The binder covers a largely hydrophobic surface between two strands of an archaeal Mut7-C RNAse domain-containing protein, along with a second patch of mixed charged and nonpolar residues. It is a 69-residue minibinder whose first strand pairs with both target strands, while its third helix lies across the second patch.

Target sequence: MLGKLARWLRILGYSTIYDPKLNDDGLIEKGKEGWILLTSDEELSGRAFRDGVKVIKIEHGDITSQLIQVFKTLNLTPKPEEARCSLCNGLLVEIDIDEAEKKGYNIPPTVQTVWKCVECGHLYWKGSHWDNINRVVREINSRLVRSDS

Starting binder sequence: GGSLILIRRRNLRPLTKEEEKFIREIAKRKLSYSEVKREVEAFFRREGLPKDPDIMEQIIRRIYALQRQ

Backbone model:
């Protein structure tokens, strides 16, 4: 199941559709529109290749290894400053903390910046998980640079 | 089969001088998201630019960043 990979790709700045209800024909049509298919399914991967759709067969493994596979294959880098909503892929925009508090959210007093997804309304700020995201980004960048040498 | 993800490769051309000027002008108005989105769509129609969701989102992000300054 690639839902965790999709959420991380969004966190790392990449527009990512994850819809388990799309059938194979719908996925191939998105591929023909210029989306890149990421799948662990051998048969769909083969079909995508034959239809001229760009596809990556995702290897089993931990999330960091899968992210590195994607970034190396596509020559991309993590861009957490351009993060998208991890829930729905929507654009995140900065909002006033006062606006968030007027809507009843309890924003920790140490937070200086709040973002809101324009599609689903979910709020984001740099909380206790920020160090983990930074750690993953540093690991990915280190391993991407090594392969360049 | 397994689950599938669709990712779009970012293909961001540099913004034009007209786009940079538009960004600065709109940011001064401190508009809401829906207003910014309408202005960006109108700009692309007015300039005859092909719709490119990645470029349009970059422009929106730039407008919001400047509105916060």
């Amino acid at each position: 199941m690639l839902g965790k990979l999709a959420r991380w790709l969004r966190i790392l700045g990449y527009s990512t559709i994850y819809d388990p209800k799309l059938n194979d024909d719908g996925l191939i049509e998105k591929g023909k529109e210029g989306w890149i298919l990421l799948t662990s399914d051998e048969e769909l991967s083969g079909r995508a290749f034959r239809d001229g759709v760009k596809v990556i067969k995702i290897e089993h493994g931990d999330i960091t290894s899968q992210l590195i596979q994607v970034f190396k294959t596509l020559n991309l880098t993590p861009k957490p400053e351009e993060a998208r909503c991890s829930l729905c892929n929507g654009l995140l925009v900065e909002i006033d903390i006062d606006e968030a508090e007027k809507k009843g959210y309890n924003i920790p007093p140490t937070v200086q910046t709040v973002w809101k997804c324009v599609e689903c309304g979910h709020l984001y700020w740099k909380g206790s998980h920020w160090d983990n995201i930074n750690r993953v980004v540093r690991e990915i960048n280190s391993r991407l640079v090594r392969s360049d040498s | 089969g397994g689950s599938l993800i669709l990712i779009r490769r970012r293909n961001l051309r540099p913004l034009t001088k007209e786009e940079e000027k538009f960004i600065r002008e709109i940011a001064k108005r401190k508009l809401s998201y829906s207003e910014v989105k309408r202005e960006v769509e109108a700009f692309f129609r007015r300039e005859g630019l092909p719709k490119d969701p990645d470029i349009m989102e970059q422009i929106i992000r730039r407008i919001y960043a400047l509105q916060r300054q």

All structures are computed, and each effect reflects a model's assessment of the predicted interface, not a measurement. Substitutions are always in the binder and are made on the parent sequence, the best design at that point.

Mutant 1 changes Ser3 to Asn, Ile7 to Val and Arg9 to Glu. Ser3 only grazes the target, Ile7 pairs with target Ile36 and rests on Leu38, and Arg9 lies against target Leu76. Together the substitutions are predicted to strengthen binding greatly, and this becomes the parent sequence. Val7 and Glu9 keep the old contacts, while the Asn3 backbone gains a hydrogen bond to target Thr39. That bond may help, but no single substitution can be credited.

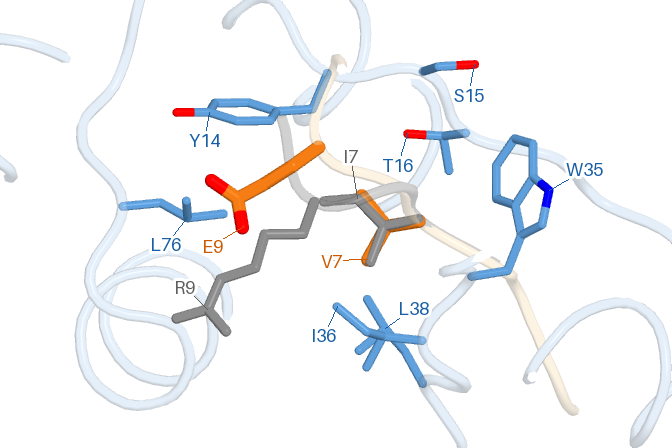
Ile7 to Val and Arg9 to Glu, with old side chains gray, new ones orange, and target residues including Ile36, Leu38 and Leu76 blue. Only one of the repeated predictions is pictured each time, with dashes for its possible hydrogen bonds; some don't hold up in repeat predictions, and the text doesn't count them.

Mutant 2 combines Leu6 to Ala, Val7 to Ile and Arg8 to Ile. The original residues all pair with the target backbone, and their side chains cover target Lys30, Trp35, Leu37 and Leu38. A much weaker binder is expected. No reliable bound arrangement emerges, so lost hydrophobic packing from the shorter Ala6 is only a possible cause.

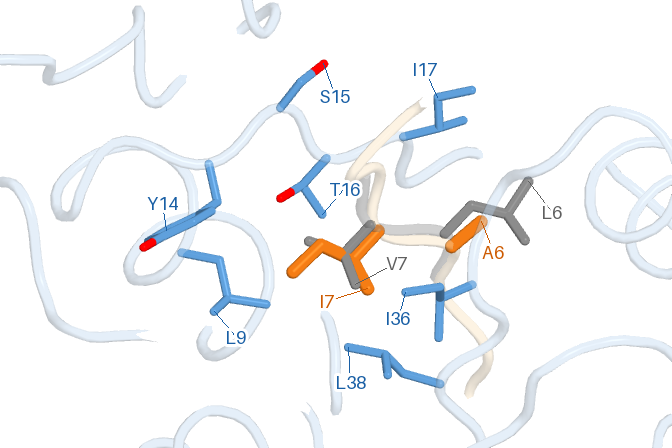
Val7 to Ile and Leu6 to Ala near target Ile17, Ile36 and Leu38.

Mutant 3 changes only Gly2 to Pro, where glycine brushes target Leu2, Tyr18 and Pro20. This is predicted to strengthen binding and is carried forward. Pro2 meets target Asp41, binder Leu4 gains a backbone hydrogen bond with target Asp19, and binder Leu4 and Leu6 both reach target Pro20. Proline restricts backbone motion, which may settle the start of the strand.

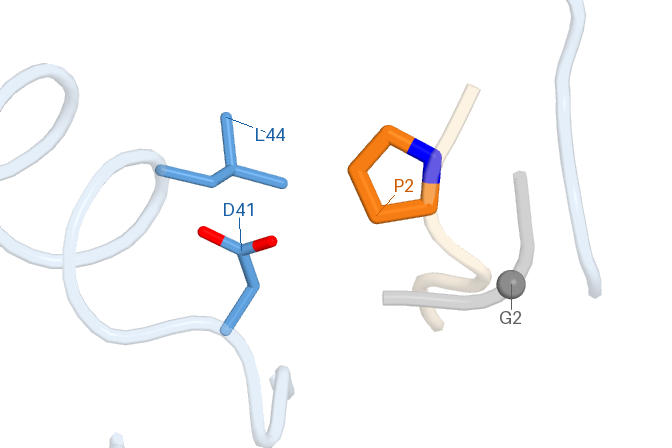
Gly2 to Pro beside target Asp41 and Leu44, with the old binder overlaid on the new pose.

In mutant 4, Leu4 to Ser replaces a residue that hydrogen-bonds to target Asp19 and contacts Pro20, Leu37 and Leu44. Predicted binding is about the same, and the parent sequence stays. Ser4 touches target Leu27 and hydrogen-bonds to Thr39, while the binder's first two residues gain backbone bonds. These polar contacts may offset the lost packing.

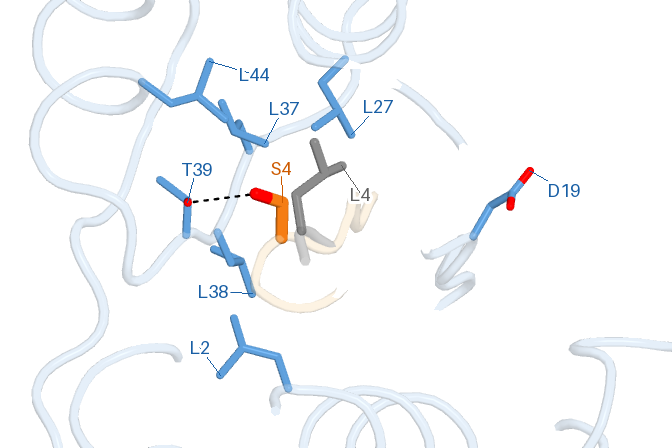
Leu4 to Ser among target Leu27, Leu37, Thr39 and Leu44.

Mutant 5 carries Glu57 to Gln in the third helix, where glutamate forms a salt bridge with target Arg84 and leans on Leu91. The substitution is predicted to weaken binding sharply, and the binder can no longer be placed with confidence. Glutamine is similar in size but neutral, so the negative charge facing target Arg84 probably matters.

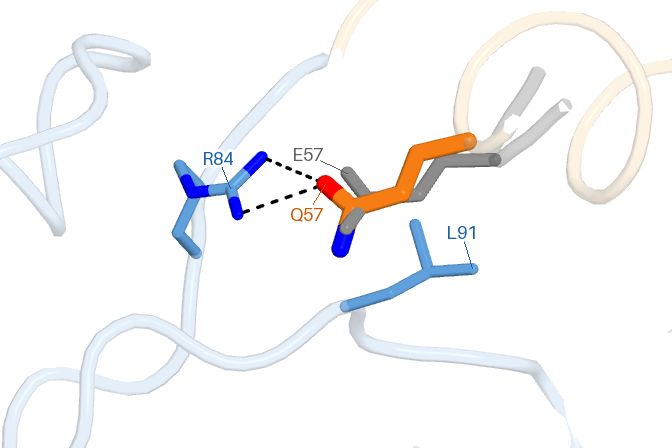
Glu57 to Gln with target Arg84 and Leu91.

Mutant 6 brings together Asn3 to Ala, Ile5 to Met, Leu6 to Ile and Glu57 to Gln. Asn3 touches target Asp19, Ile5 and Leu6 anchor the strand against target Leu38 and Ile17, and Glu57 pairs with target Arg84. It is expected to be a far weaker binder, and its contacts are too uncertain to interpret. Gln57 alone could account for this, leaving the other substitutions unjudged.

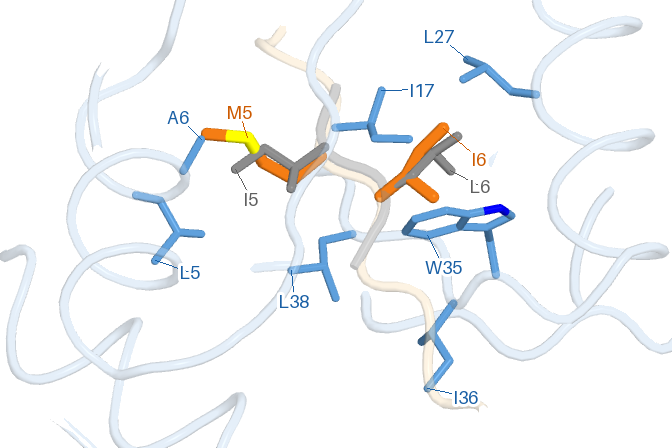
Ile5 to Met and Leu6 to Ile near target Leu27, Trp35 and Leu38.

Mutant 7 has Ile5 to Leu, Glu9 to Arg and Glu57 to Asp. Ile5 sits among target Leu2, Leu5, Ala6 and Leu38, while Glu9 and Glu57 form salt bridges with target Lys79 and Arg84, respectively. The set is predicted to weaken binding. The new leucine and aspartate retain their predecessors' contacts, but Arg9 loses its bridge and approaches target Lys54. Repulsion between these positive charges is a plausible cause, though it is not isolated.

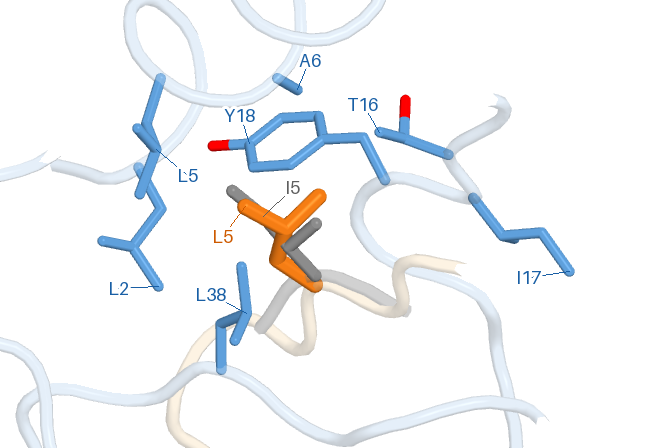
Ile5 to Leu among target Leu2, Leu5, Ala6 and Leu38.

Mutant 8 changes Leu4 to Ile, Leu6 to Ile, Leu12 to Met and Arg61 to Phe. Leu4 and Leu6 both contact target Pro20 and Leu37, Leu12 skims target Glu82, and Arg61 hydrogen-bonds to the backbone of target Glu81. Binding is predicted to weaken greatly, with no dependable structure of the complex. The beta-branched isoleucines may fit poorly, and a phenylalanine side chain cannot supply arginine's hydrogen bond, but these effects cannot be separated.

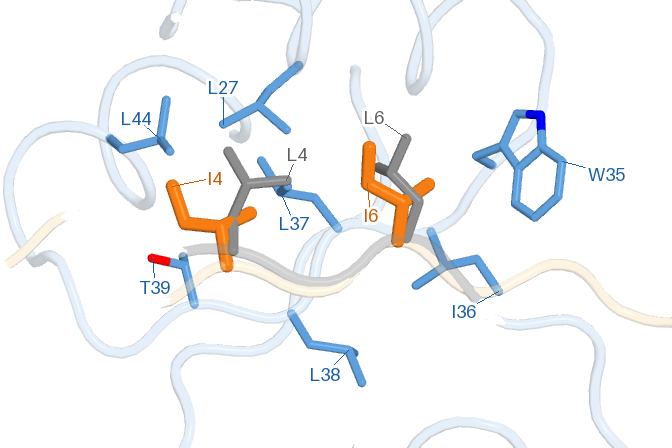
Leu6 to Ile and Leu4 to Ile near target Trp35, Leu37 and Leu44.

Mutant 9 combines Leu4 to Glu, Ile5 to Leu, Glu19 to Asp and Gln67 to Arg. Leu4 lies on target Pro20, Leu37 and Leu44, Ile5 occupies the hydrophobic cluster around target Leu38, and the other two make no lasting contact. A stronger binder is expected, and all four enter the parent sequence. Binder Leu5 additionally reaches target Leu9 and Thr16. Glu4 hydrogen-bonds to target Thr39, though it sits near the acidic Asp24 and Asp41. Fuller packing and new backbone bonds at the binder's N-terminus may outweigh that repulsion.

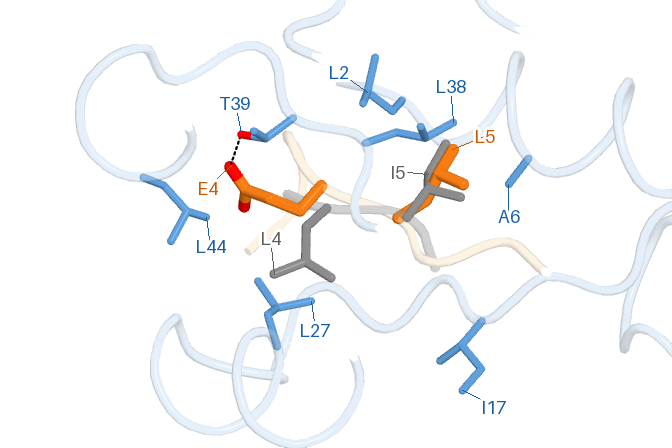
Ile5 to Leu and Leu4 to Glu with target Leu2, Leu27, Leu38 and Thr39.

Mutant 10 is Arg8 to Leu alone. Arg8 pairs with the backbone of target Ser15 and lies along Trp35. This substitution is predicted to weaken binding severely. Leu8 keeps both interactions, so the local contacts do not explain the loss. Elsewhere, binder Glu9 leaves target Leu76 and binder Arg68 loses a hydrogen bond to target Gln112, perhaps reflecting a wider shift.

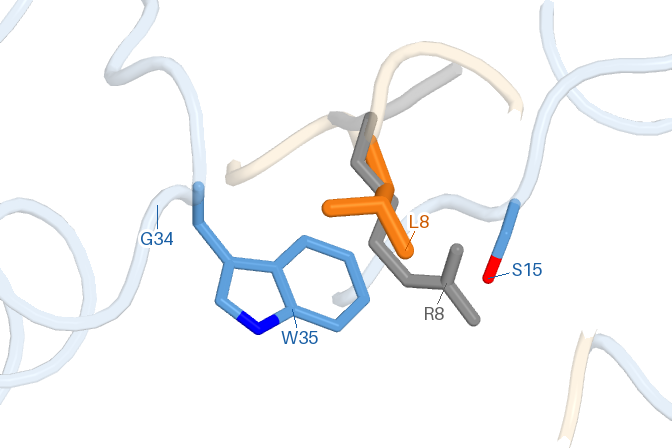
Arg8 to Leu beside target Ser15, Gly34 and Trp35.

Mutant 11 carries Asn3 to Ala, Leu6 to Ser and Val7 to Leu. Asn3 hydrogen-bonds to target Met1 and Ser40, Leu6 nestles among target Ile17, Leu27, Lys30, Trp35 and Leu37, and Val7 contacts target Leu9, Ile36 and Leu38. The result is expected to be a much weaker binder. Strand pairing survives, but Ser6 packs only against target Trp35, and the binder's N-terminus loses backbone bonds. Backbone pairing seems insufficient without the side-chain packing around it.

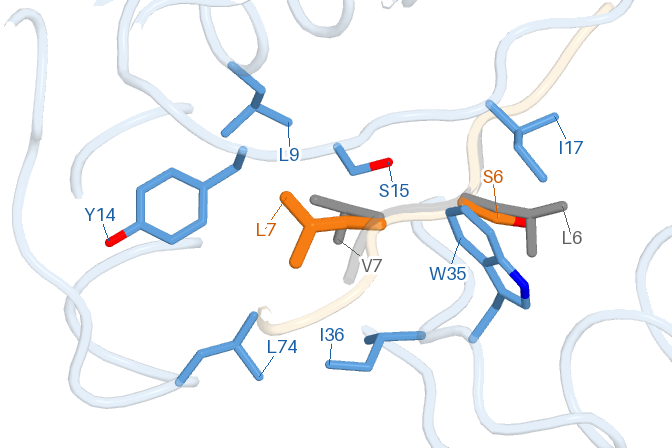
Leu6 to Ser and Val7 to Leu near target Leu9, Ile17 and Trp35.

Mutant 12 has Arg8 to Glu, Arg10 to Asn, Arg61 to Lys and Ala65 to Leu. Arg8 rests on target Trp35 and Arg10 forms a salt bridge with target Glu82, while the others make only glancing contact here. These are predicted to weaken binding greatly. Asn10 loses the bridge, although Lys61 forms its own with target Glu82. Given mutant 10, removing Arg8 is a reasonable suspect.

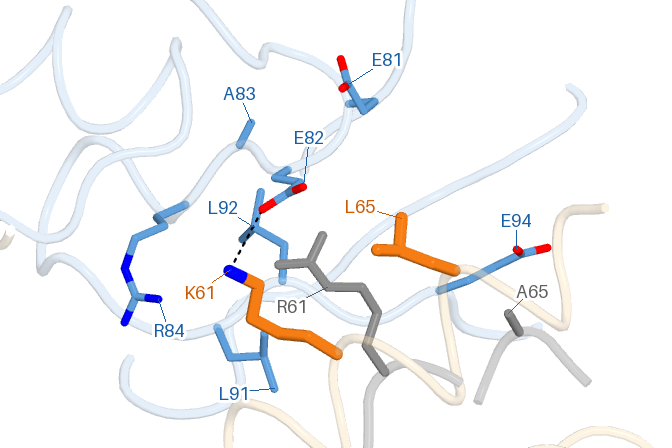
Arg61 to Lys and Ala65 to Leu near target Glu82, Arg84 and Glu94.

Mutant 13 changes Glu4 to Ser, where glutamate contacts target Leu27, Leu37, Thr39 and Leu44. Binding is predicted to be essentially unchanged, so Glu4 stays. Serine keeps the hydrogen bond to target Thr39 and gives up both some packing and the nearby charge repulsion, effects that may cancel.

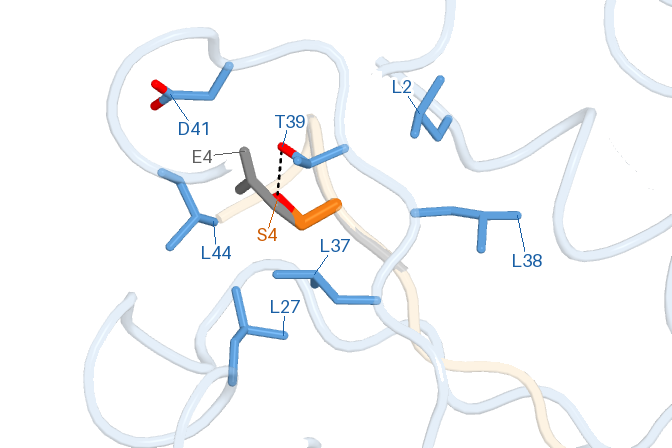
Glu4 to Ser with target Leu27, Thr39 and Asp41.

Mutant 14 combines Gly1 to Trp, Glu9 to Val, Glu57 to Trp and Tyr64 to Trp. The original residues contact target Leu22, Leu76, Arg84 and Val93, respectively. A far weaker binder is expected. Val9 and Trp64 preserve their packing, but Trp1 moves onto target Tyr18 and Pro20, N-terminal backbone bonds disappear, and Trp57 cannot form the salt bridge. That missing charge probably contributes, as with Gln57.

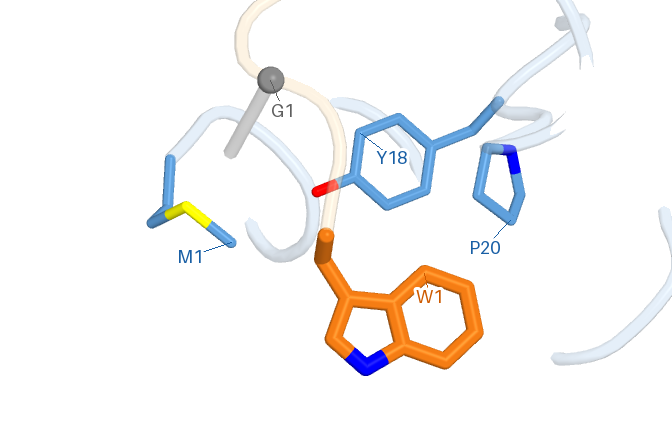
Gly1 to Trp near target Met1, Tyr18 and Pro20, with the old binder overlaid on the new pose.

Mutant 15 makes Glu57 to Asp by itself, shortening the side chain that meets target Arg84 and Leu91. Little change in binding is predicted, and the parent sequence keeps Glu57. Aspartate holds both contacts, suggesting that charge matters more than length. This also points further toward Arg9 as the liability in mutant 7.

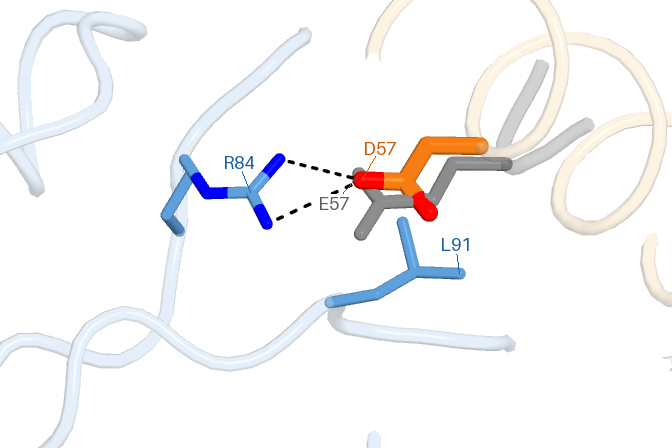
Glu57 to Asp with target Arg84 and Leu91.

Mutant 16 changes Leu5 to Met, Arg10 to Phe, Glu57 to Tyr and Ile60 to Leu. Binder Leu5 fills the hydrophobic cluster, Arg10 and Glu57 pair with target Glu82 and Arg84, and Ile60 rests on target Leu91. The combination is predicted to weaken binding sharply. Met5 remains well packed, but both salt bridges vanish and Leu60 scarcely reaches its partner. A new bridge from binder Asp54 to target Arg84 apparently does not compensate.

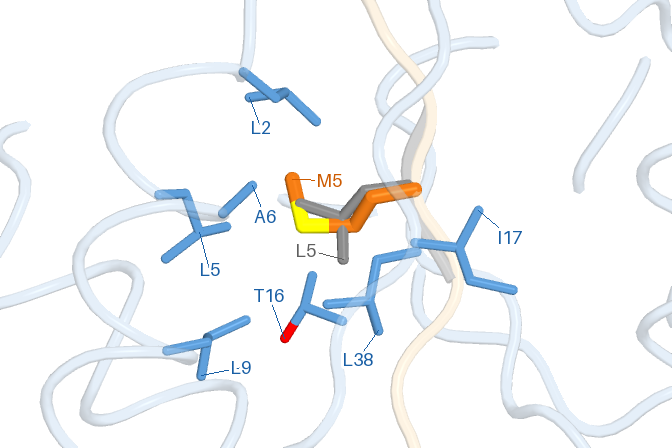
Leu5 to Met among target Leu2, Leu5, Leu9 and Leu38.

Mutant 17 is Ala65 to His, where alanine only just reaches target Glu94. It is predicted to strengthen binding and is retained. His65 lies against that glutamate and hydrogen-bonds to it, so the longer, polar side chain probably extends the helix's hold on this acidic edge.

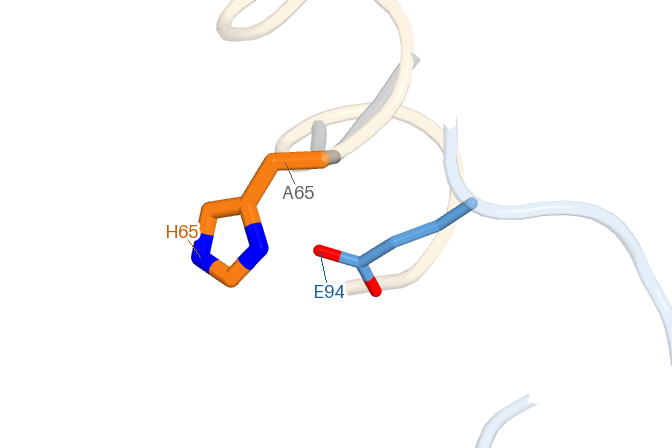
Ala65 to His beside target Glu94.

Mutant 17 is the best design overall and is expected to be a much stronger binder than the start, with a confidently predicted interface. It carries Gly2 to Pro, Ser3 to Asn, Leu4 to Glu, Ile5 to Leu, Ile7 to Val, Arg9 to Glu, Glu19 to Asp, Ala65 to His and Gln67 to Arg.

Final binder sequence: GPNELLVRERNLRPLTKEDEKFIREIAKRKLSYSEVKREVEAFFRREGLPKDPDIMEQIIRRIYHLRRQ

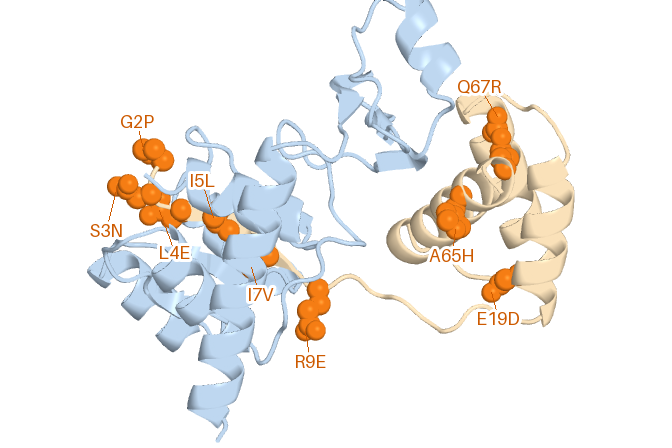
The final complex, with the target pale blue, the binder pale orange and side chains that differ from the start as orange spheres.

The predictions favor a binder strand that pairs with both target strands, presenting hydrophobic Leu5, Leu6 and Val7, followed by Arg8 against target Trp35. Proline is preferred to glycine at binder position 2, while position 4 accepts leucine, serine or glutamate. On the helix, they favor an acidic residue at position 57 facing target Arg84, and histidine at 65 facing target Glu94. Binder Ile60, Tyr64 and Arg68 complete that face against target Leu91, Val93 and Asp96, though none is tested alone.

The clearest things to avoid are neutralizing binder position 57 and replacing Arg8 with leucine. Less certainly, because the evidence comes from combined substitutions, the predictions disfavor a small or beta-branched residue at position 6, a positive charge at position 9, and loss of the salt bridge from Arg10 to target Glu82.